Designing a nanobody against the hydrogenase maturation factor HypA

The starting design was a 126-residue nanobody that sat against bacterial HypA through its CDR2 and CDR3 loops, spanning a helix and the neighbouring strands.

Target sequence: MHETSIVNSIMRTLEQEFEREKLNKMKAIHLKVGVLSNIEPRLLHNAYSAYHLSNPGYHHVELHIESTPLKIQCEVCNHITDVQNYRFICENCDRPSKNVIQGEEMLIHKVEFED

Starting nanobody: EVQLVESGGGLVQPGGSLRLSCAASGRTISNYALAWYRQAPGKGRELVAGITSGGRTDYADSVKGRFTISRDNAKNTLYLQMNSLRPEDTAVYYCVASLLALDLNGKLAFGDDSYWGQGTLVTVSS

This is the structural model for those sequences.
């Protein structure tokens, strides 16, 4: 349900942004989704496949999803930590950090068009 | 590679006006989404105004009706007209560009791979 809504929102957004002639040349959509975005890439792919059944004009358009890892930057020592298992603790000084610098993305990152 | 250079910042009295410019080089900006962000001392960067490659604009609530974003693709330049300036508008203003800058809800959002300028300081003070 959530993923179906996201696919519809993506396609509506692209239809608002580009003219029909350009949309007809669309080849691939690239998304960036962070681990904190609550978007499951596998489920989003499933929703996209279902979207093609109701919207066959886009059946040739590939969906590519990049999942971005979670990173914090410590407010004390400025060390950047790749967060594992949602442990928001600086690996250098062992202090917790709320300064998330990567992992919250929900972007339509790139669209490829035919030449 | 896109390079962005802001200008037009300065000191202005409350109620005054400034026009910021962002000159782009390296590539034409006609296919880019563009925006102005600002960062006040001790605060994070916040979106002020954005304009998509198709010309759709979006504004922070705090600046609606006072600020106008525009682009001139022929001059490869982004502008921000700031009217009725208030002390809370004091910040470093940054120009940003990306080929596609949309979140999954269709709102402007600029990721890590966007191009950013160095910033221009705007101070609104008596």
């Amino acid at each position: 349900m959530h993923e179906t809504s996201i696919v519809n929102s993506i396609m509506r957004t692209l239809e608002q942004e580009f003219e029909r002639e350009k949309l007809n040349k669309m080849k691939a959509i690239h998304l960036k989704v962070g681990v904190l975005s609550n978007i499951e890439p596998r489920l989003l792919h499933n929703a996209y496949s279902a979207y093609h059944l109701s919207n066959p004009g886009y059946h040739h358009v590939e969906l590519h999803i990049e999942s971005t890892p979670l990173k914090i930057q410590c407010e004390v020592c400025n060390h950047i930590t790749d967060v594992q298992n949602y442990r928001f603790i600086c690996e250098n000084c062992d202090r917790p950090s709320k300064n998330v610098i990567q992992g919250e993305e929900m972007l339509i990152h790139k669209v490829e068009f035919e030449d | 590679e896109v390079q962005l250079v802001e200008s037009g910042g300065g000191l202005v009295q409350p109620g005054g006006s400034l026009r910021l410019s962002c000159a782009a080089s390296g590539r034409t900006i006609s296919n880019y989404a563009l925006a102005w962000y600002r960062q006040a001392p001790g605060k994070g960067r916040e979106l002020v105004a954005g304009i998509t490659s198709g010309g759709r604009t979006d504004y922070a609530d705090s600046v609606k009706g006072r600020f106008t974003i525009s682009r001139d693709n022929a001059k490869n330049t982004l502008y921000l007209q700031m009217n009725s300036l208030r002390p809370e508008d004091t910040a470093v203003y940054y120009c940003v560009a990306s080929l596609l800058a949309l979140d999954l809800n269709g709102k402007l959002a600029f990721g890590d791979d966007s191009y950013w300028g160095q910033g221009t300081l705007v101070t609104v003070s008596s």

Residues are numbered sequentially along each chain, not by an antibody scheme. Every structure and every judgment about binding here came from a computed prediction, and none from measurement.

In CDR2, Thr52, Arg56 and the backbone of Gly54 converged on Glu17 of the target's helix. In CDR3, Leu100 lay against target Phe18, Ile108 and Lys110, Leu102 against Thr13, and Leu104 against Ile6, Ile10 and Met106. The latter two leucines also formed main-chain hydrogen bonds with a target strand. Further along the loop, Asp112 sat near the like charge of target Glu105, while Asp113 paired with target Lys32.

Asp113Gln, in CDR3, made predicted binding about the same. Glutamine kept the hydrogen bond to target His109 and packed against it, but gave up the salt bridge to Lys32. Binder Asp112 took over that bridge, which may have cushioned the loss, while Thr52 let go of target Glu17. The starting design remained the current lead.

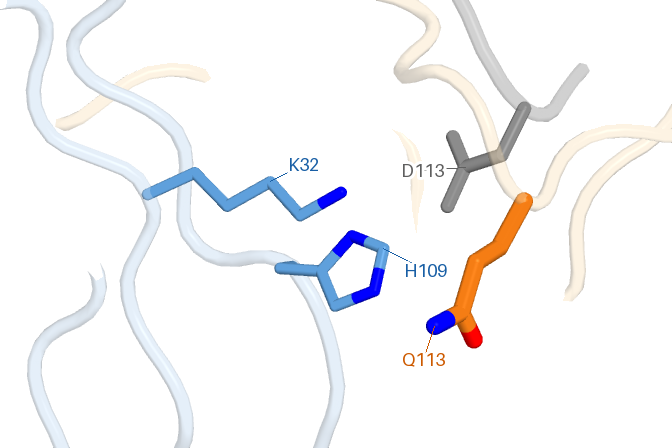
Asp113Gln beside target Lys32 and His109, with the old side chain in gray, the new one in orange and target residues in blue. Throughout, dashed lines are the polar contacts of just the one model drawn; the text counts only contacts that most of the models share.

Introducing Asp113Lys into the binder lowered its predicted affinity. The aspartate had engaged target Lys32 and His109, whereas the lysine variant could not be placed reliably. Repulsion from Lys32 was a plausible cause.

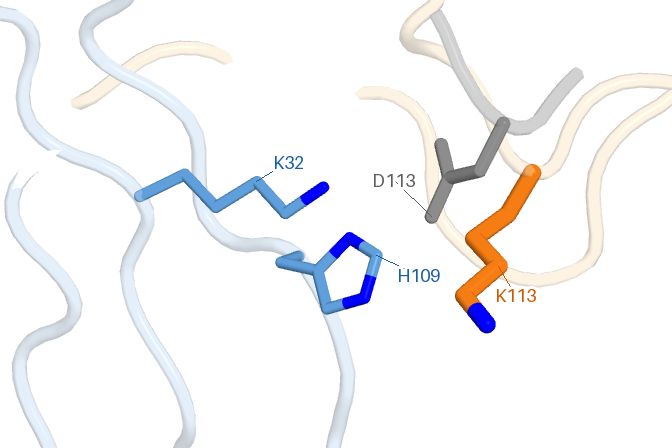
Asp113Lys with target Lys32 and His109.

The Arg56Tyr variant's engagement with the target was predicted to fade. This CDR2 arginine had formed a salt bridge with target Glu17, which a neutral tyrosine cannot do. That loss probably mattered, although the variant's binding geometry was uncertain.

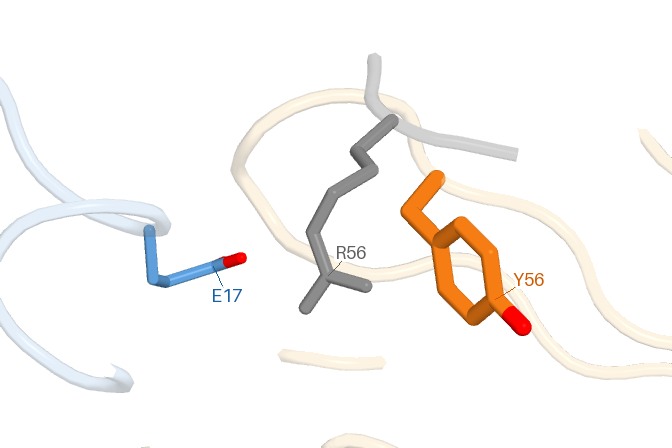
Arg56Tyr with target Glu17.

The computed verdict on Leu102Glu was reduced binding. Leucine had rested on target Thr13 while its backbone bonded to that of Ile108. No dependable arrangement emerged for glutamate, which may have been costly to bury, especially near the negative charge of target Glu17.

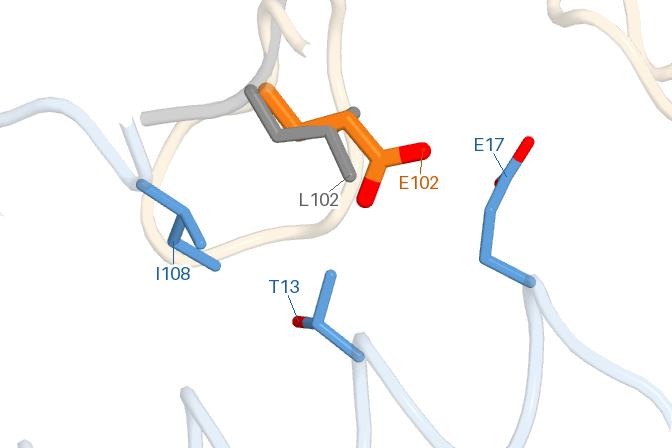
Leu102Glu, laid onto the earlier design's pose, with target Thr13, Glu17 and Ile108.

Leu99Tyr, in CDR3, made predicted binding stronger. The leucine had lacked any consistent partner, but tyrosine lay against target Lys110 and hydrogen-bonded to the backbone of Val111. An aromatic ring tipped with a hydroxyl can pack and bond at once, which likely explained the gain. Elsewhere, binder Leu104 switched a backbone hydrogen bond from target Ser9 to Thr13, and binder Asp112 met target Gln102. This variant became the current lead.

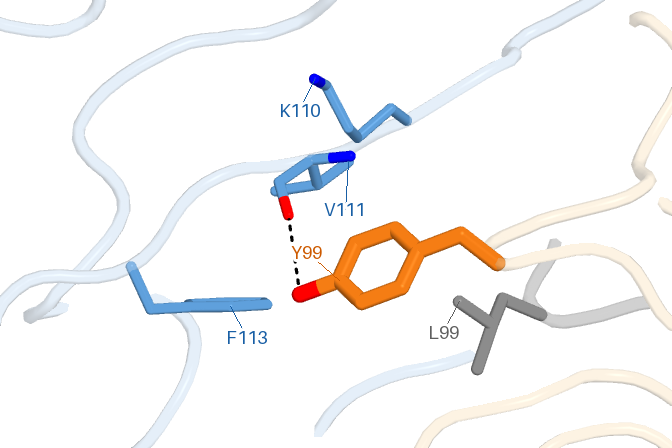
Leu99Tyr with target Lys110, Val111 and Phe113.

Introducing Leu102Ile into the new lead lowered its modelled affinity. Leucine had been nestled against Thr13 and Glu17 of the target helix, and the isoleucine variant found no convincing fit. The two side chains are equal in size but branch at different carbons, so shape appeared to matter as well as hydrophobicity.

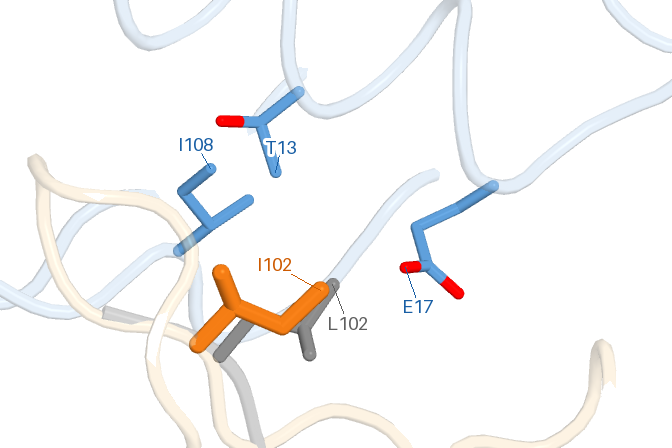
Leu102Ile with target Thr13, Glu17 and Ile108.

With Gly106Leu, engagement was expected to weaken. This CDR3 glycine had only grazed target Thr13, and the position of its replacement was unresolved. Leucine may have crowded the helix or disfavoured a backbone shape open to glycine.

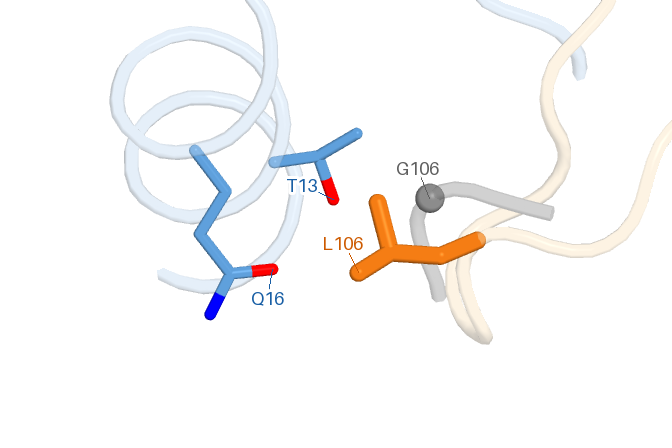
Gly106Leu with target Thr13 and Gln16.

The predicted verdict on Gly54Lys, in CDR2, was reduced binding. Glycine had made only glancing contact with target Glu17 in the current lead. A positive charge might seem suited to that neighbour, but the variant gave no trustworthy structure, and the contacts left the result unexplained.

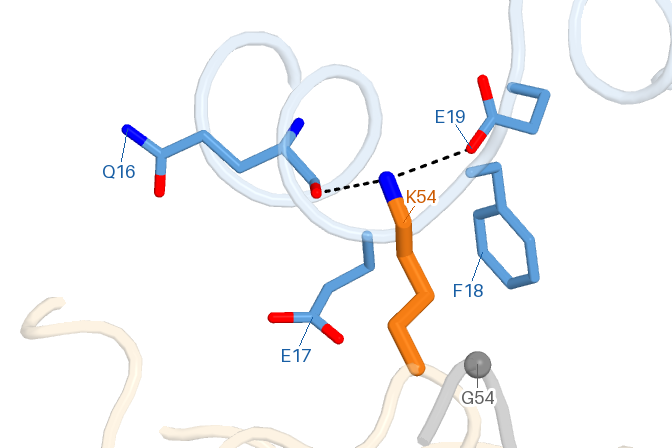
Gly54Lys with target Gln16, Glu17, Phe18 and Glu19.

Leu104Val made modelled binding stronger. Valine kept the leucine's packing against target Ile6, Ile10 and Met106. Its backbone now bonded to Ser9 in place of Thr13 and regained the main-chain hydrogen bond with Met106. The shorter side chain may have let CDR3 settle better onto the strand, although binder Leu100 lost touch with target Val111. The current lead now carried Leu99Tyr + Leu104Val.

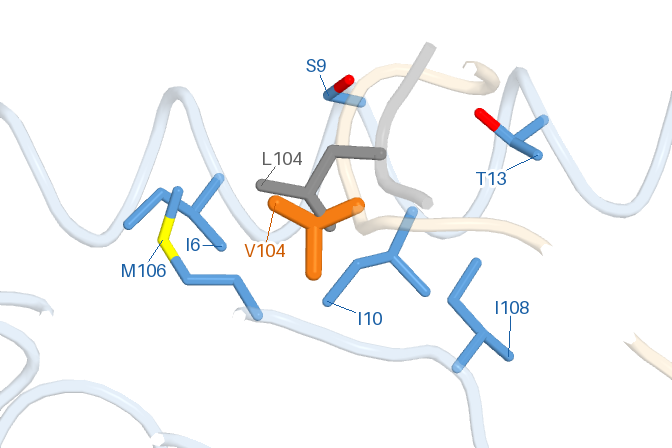
Leu104Val with target Ile6, Ser9, Ile10, Thr13, Met106 and Ile108.

Introducing Asp112Asn into CDR3 raised the binder's predicted affinity. In the current lead, the aspartate had formed a salt bridge with target Lys32, whereas asparagine merely brushed Ile101 and Gln102. These contacts did not account for the gain. One possibility was that a neutral amide cost less to withdraw from water, since a salt bridge does not always repay that cost. Asp112Asn joined the current lead.

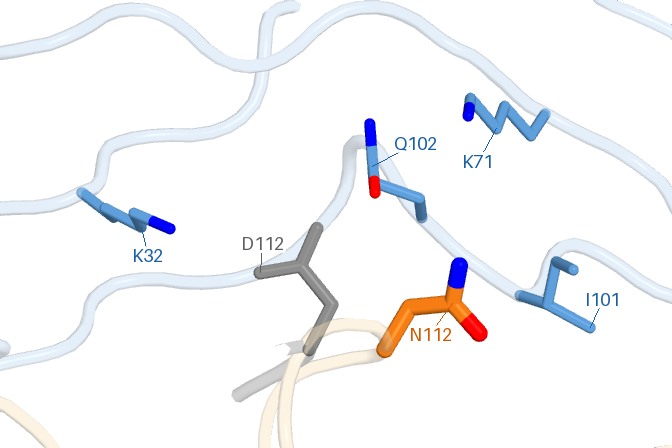
Asp112Asn with target Lys32, Lys71, Ile101 and Gln102.

The Gly111Thr variant's hold on the target was predicted to loosen. Glycine, in CDR3, had scarcely reached target Leu107, and threonine only skimmed Leu107 and Lys32. Binder Thr52 and Asn112 gained some packing, but Val104 lost its contact with target Ile6 and its backbone bonds to Ser9 and Met106. Threonine seemed to disturb the loop while offering little itself.

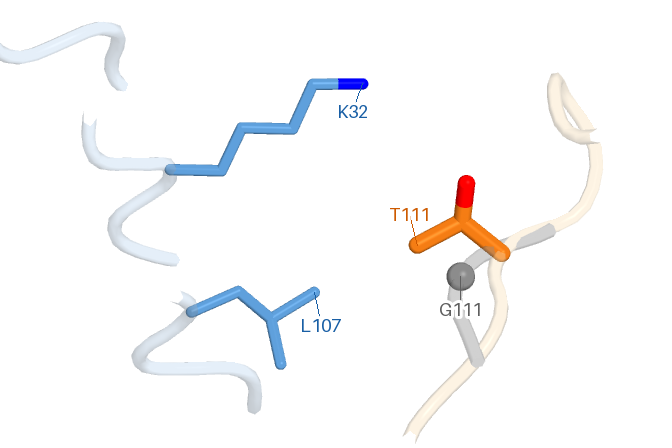
Gly111Thr with target Lys32 and Leu107.

For Leu100Val, the computed verdict was reduced binding. Both residues packed against target Ile108, but valine traded Lys110 for Val111. Binder Thr52 and Gly54 gained hydrogen bonds to target Glu17 without rescuing the variant, suggesting that leucine's longer reach was useful on this strand.

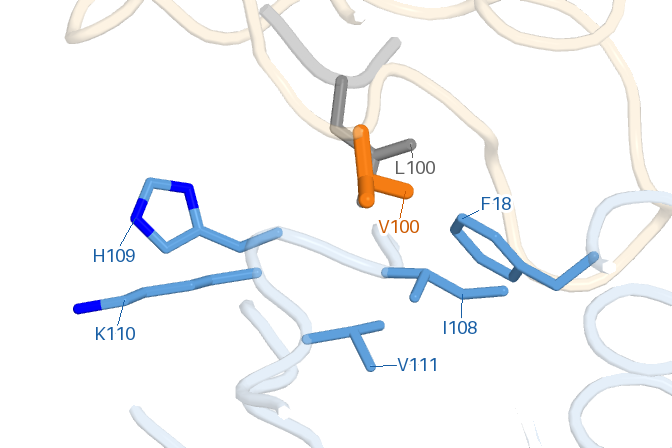
Leu100Val with target Phe18, Ile108, His109, Lys110 and Val111.

Leu102Gly made predicted binding much weaker. The main-chain bond to target Ile108 survived, but the packing against Glu17 vanished. New contacts from binder Leu100 to target Phe18 and from binder Gly106 to target Ser9 did not compensate. The leucine side chain probably both covered the helix and restrained the loop.

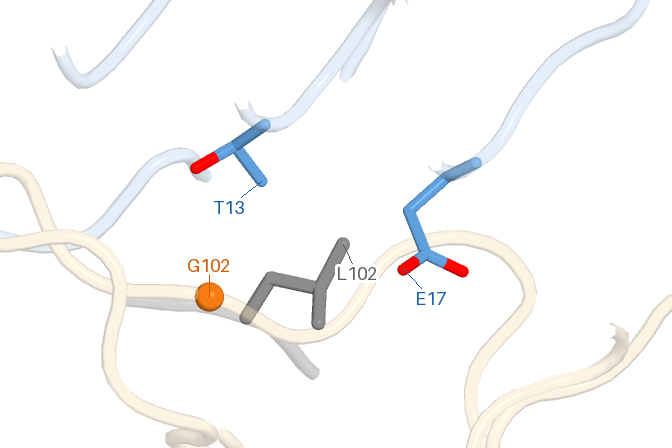
Leu102Gly with target Thr13 and Glu17.

Introducing Gly111Lys lowered the binder's expected affinity. Lysine packed against target Leu107, which glycine had hardly met, but binder Asp113 lost its salt bridge to target Lys32. The added positive charge may have upset that pairing and outweighed the new packing.

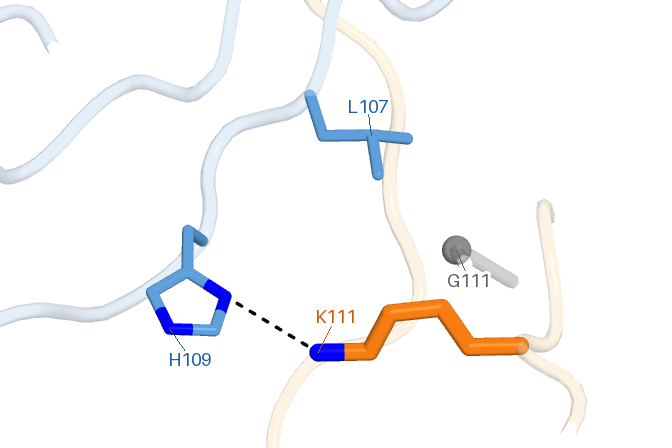
Gly111Lys with target Leu107 and His109.

The Val104Gly variant's engagement was predicted to fall sharply. Valine had occupied the nonpolar patch formed by target Ile6, Ile10 and Met106, and without it the complex could not be modelled with confidence. Shortening leucine to valine had helped, but the patch apparently still needed a hydrophobic side chain.

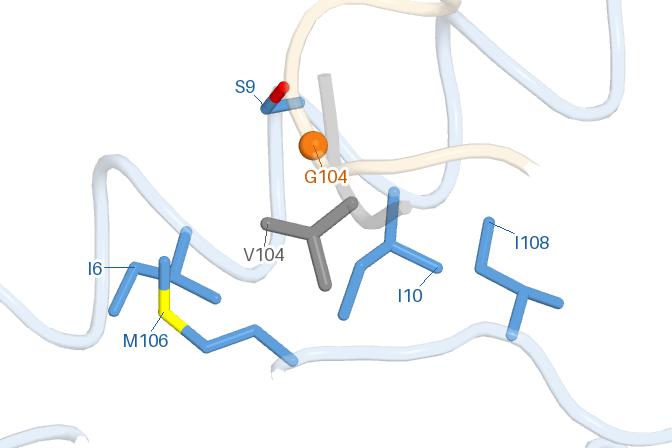
Val104Gly, laid onto the earlier design's pose, with target Ile6, Ser9, Ile10, Met106 and Ile108.

The verdict on Asp113Lys, now made in the current lead, was greatly reduced predicted binding. A salt bridge to target Lys32 gave way to two positive charges close together. This supported the repulsion inferred earlier, and with binder position 112 now neutral, the neighbouring residue could no longer supply a replacement bridge.

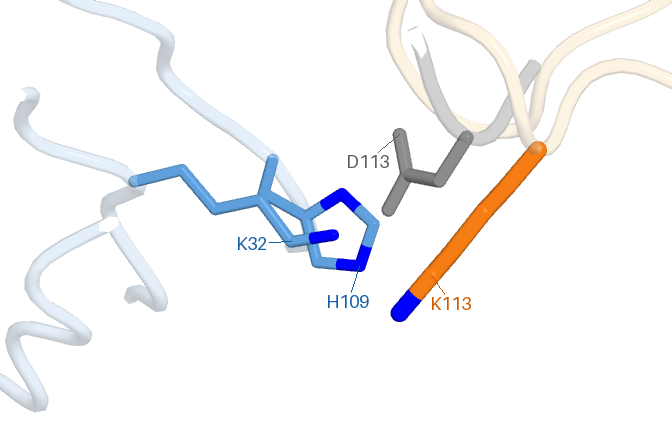
Asp113Lys in the current lead, with target Lys32 and His109.

Gly111Leu made predicted binding much stronger. Where glycine had just grazed target Leu107, leucine packed against Lys32, Thr68, Gln102, Glu105 and Leu107. Even polar and charged residues offer carbon surfaces, and leucine apparently covered them with more reach than threonine and without lysine's charge. Binder Thr52 regained target Glu17 and binder Tyr99 added target His109, although Val104 lost its packing against target Ile6 and Ile10 and its backbone bond to Ser9. The substitution was kept.

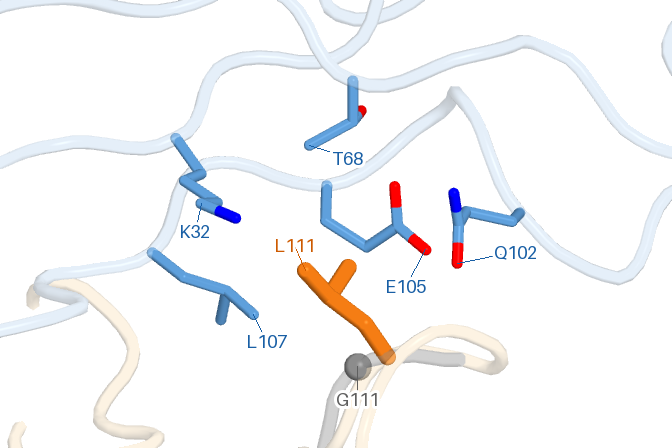
Gly111Leu with target Lys32, Thr68, Gln102, Glu105 and Leu107.

The best design overall was Leu99Tyr + Leu104Val + Gly111Leu + Asp112Asn. Its interface was modelled with confidence, and its predicted binding was far stronger than that of the starting design.

Final nanobody: EVQLVESGGGLVQPGGSLRLSCAASGRTISNYALAWYRQAPGKGRELVAGITSGGRTDYADSVKGRFTISRDNAKNTLYLQMNSLRPEDTAVYYCVASYLALDVNGKLAFLNDSYWGQGTLVTVSS

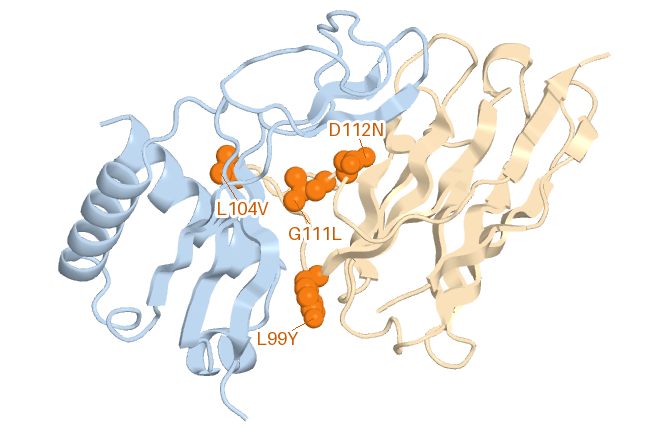
The whole final complex, with the target in pale blue, the binder in pale orange and the side chains that differ from the start as orange spheres.

Taken together, the predictions favoured a CDR3 that bonded its backbone to the target strand at Ile108 and His109 and surrounded those bonds with well-fitted, largely nonpolar side chains. In the binder, that meant tyrosine at 99, leucine at 100, 102 and 111, and a compact valine at 104. They also favoured a neutral amide at 112 and retained aspartate at 113, where glutamine had been tolerated in the starting design. In the final model, both Asn112 and Asp113 contacted target Gln102, and the aspartate's salt bridge had moved to target Lys71. In CDR2, the preferred arrangement held target Glu17 with Thr52 and a positively charged Arg56.

The predictions argued against lysine at binder positions 111 and 113, near target Lys32, and against threonine at 111. They also disfavoured the large side chains tried in place of Gly54 and Gly106, the loss of charge at 56, a shorter residue at 100, and an acidic or differently branched one at 102. Stripping the side chain from 102 or 104 was among the most costly changes in predicted binding.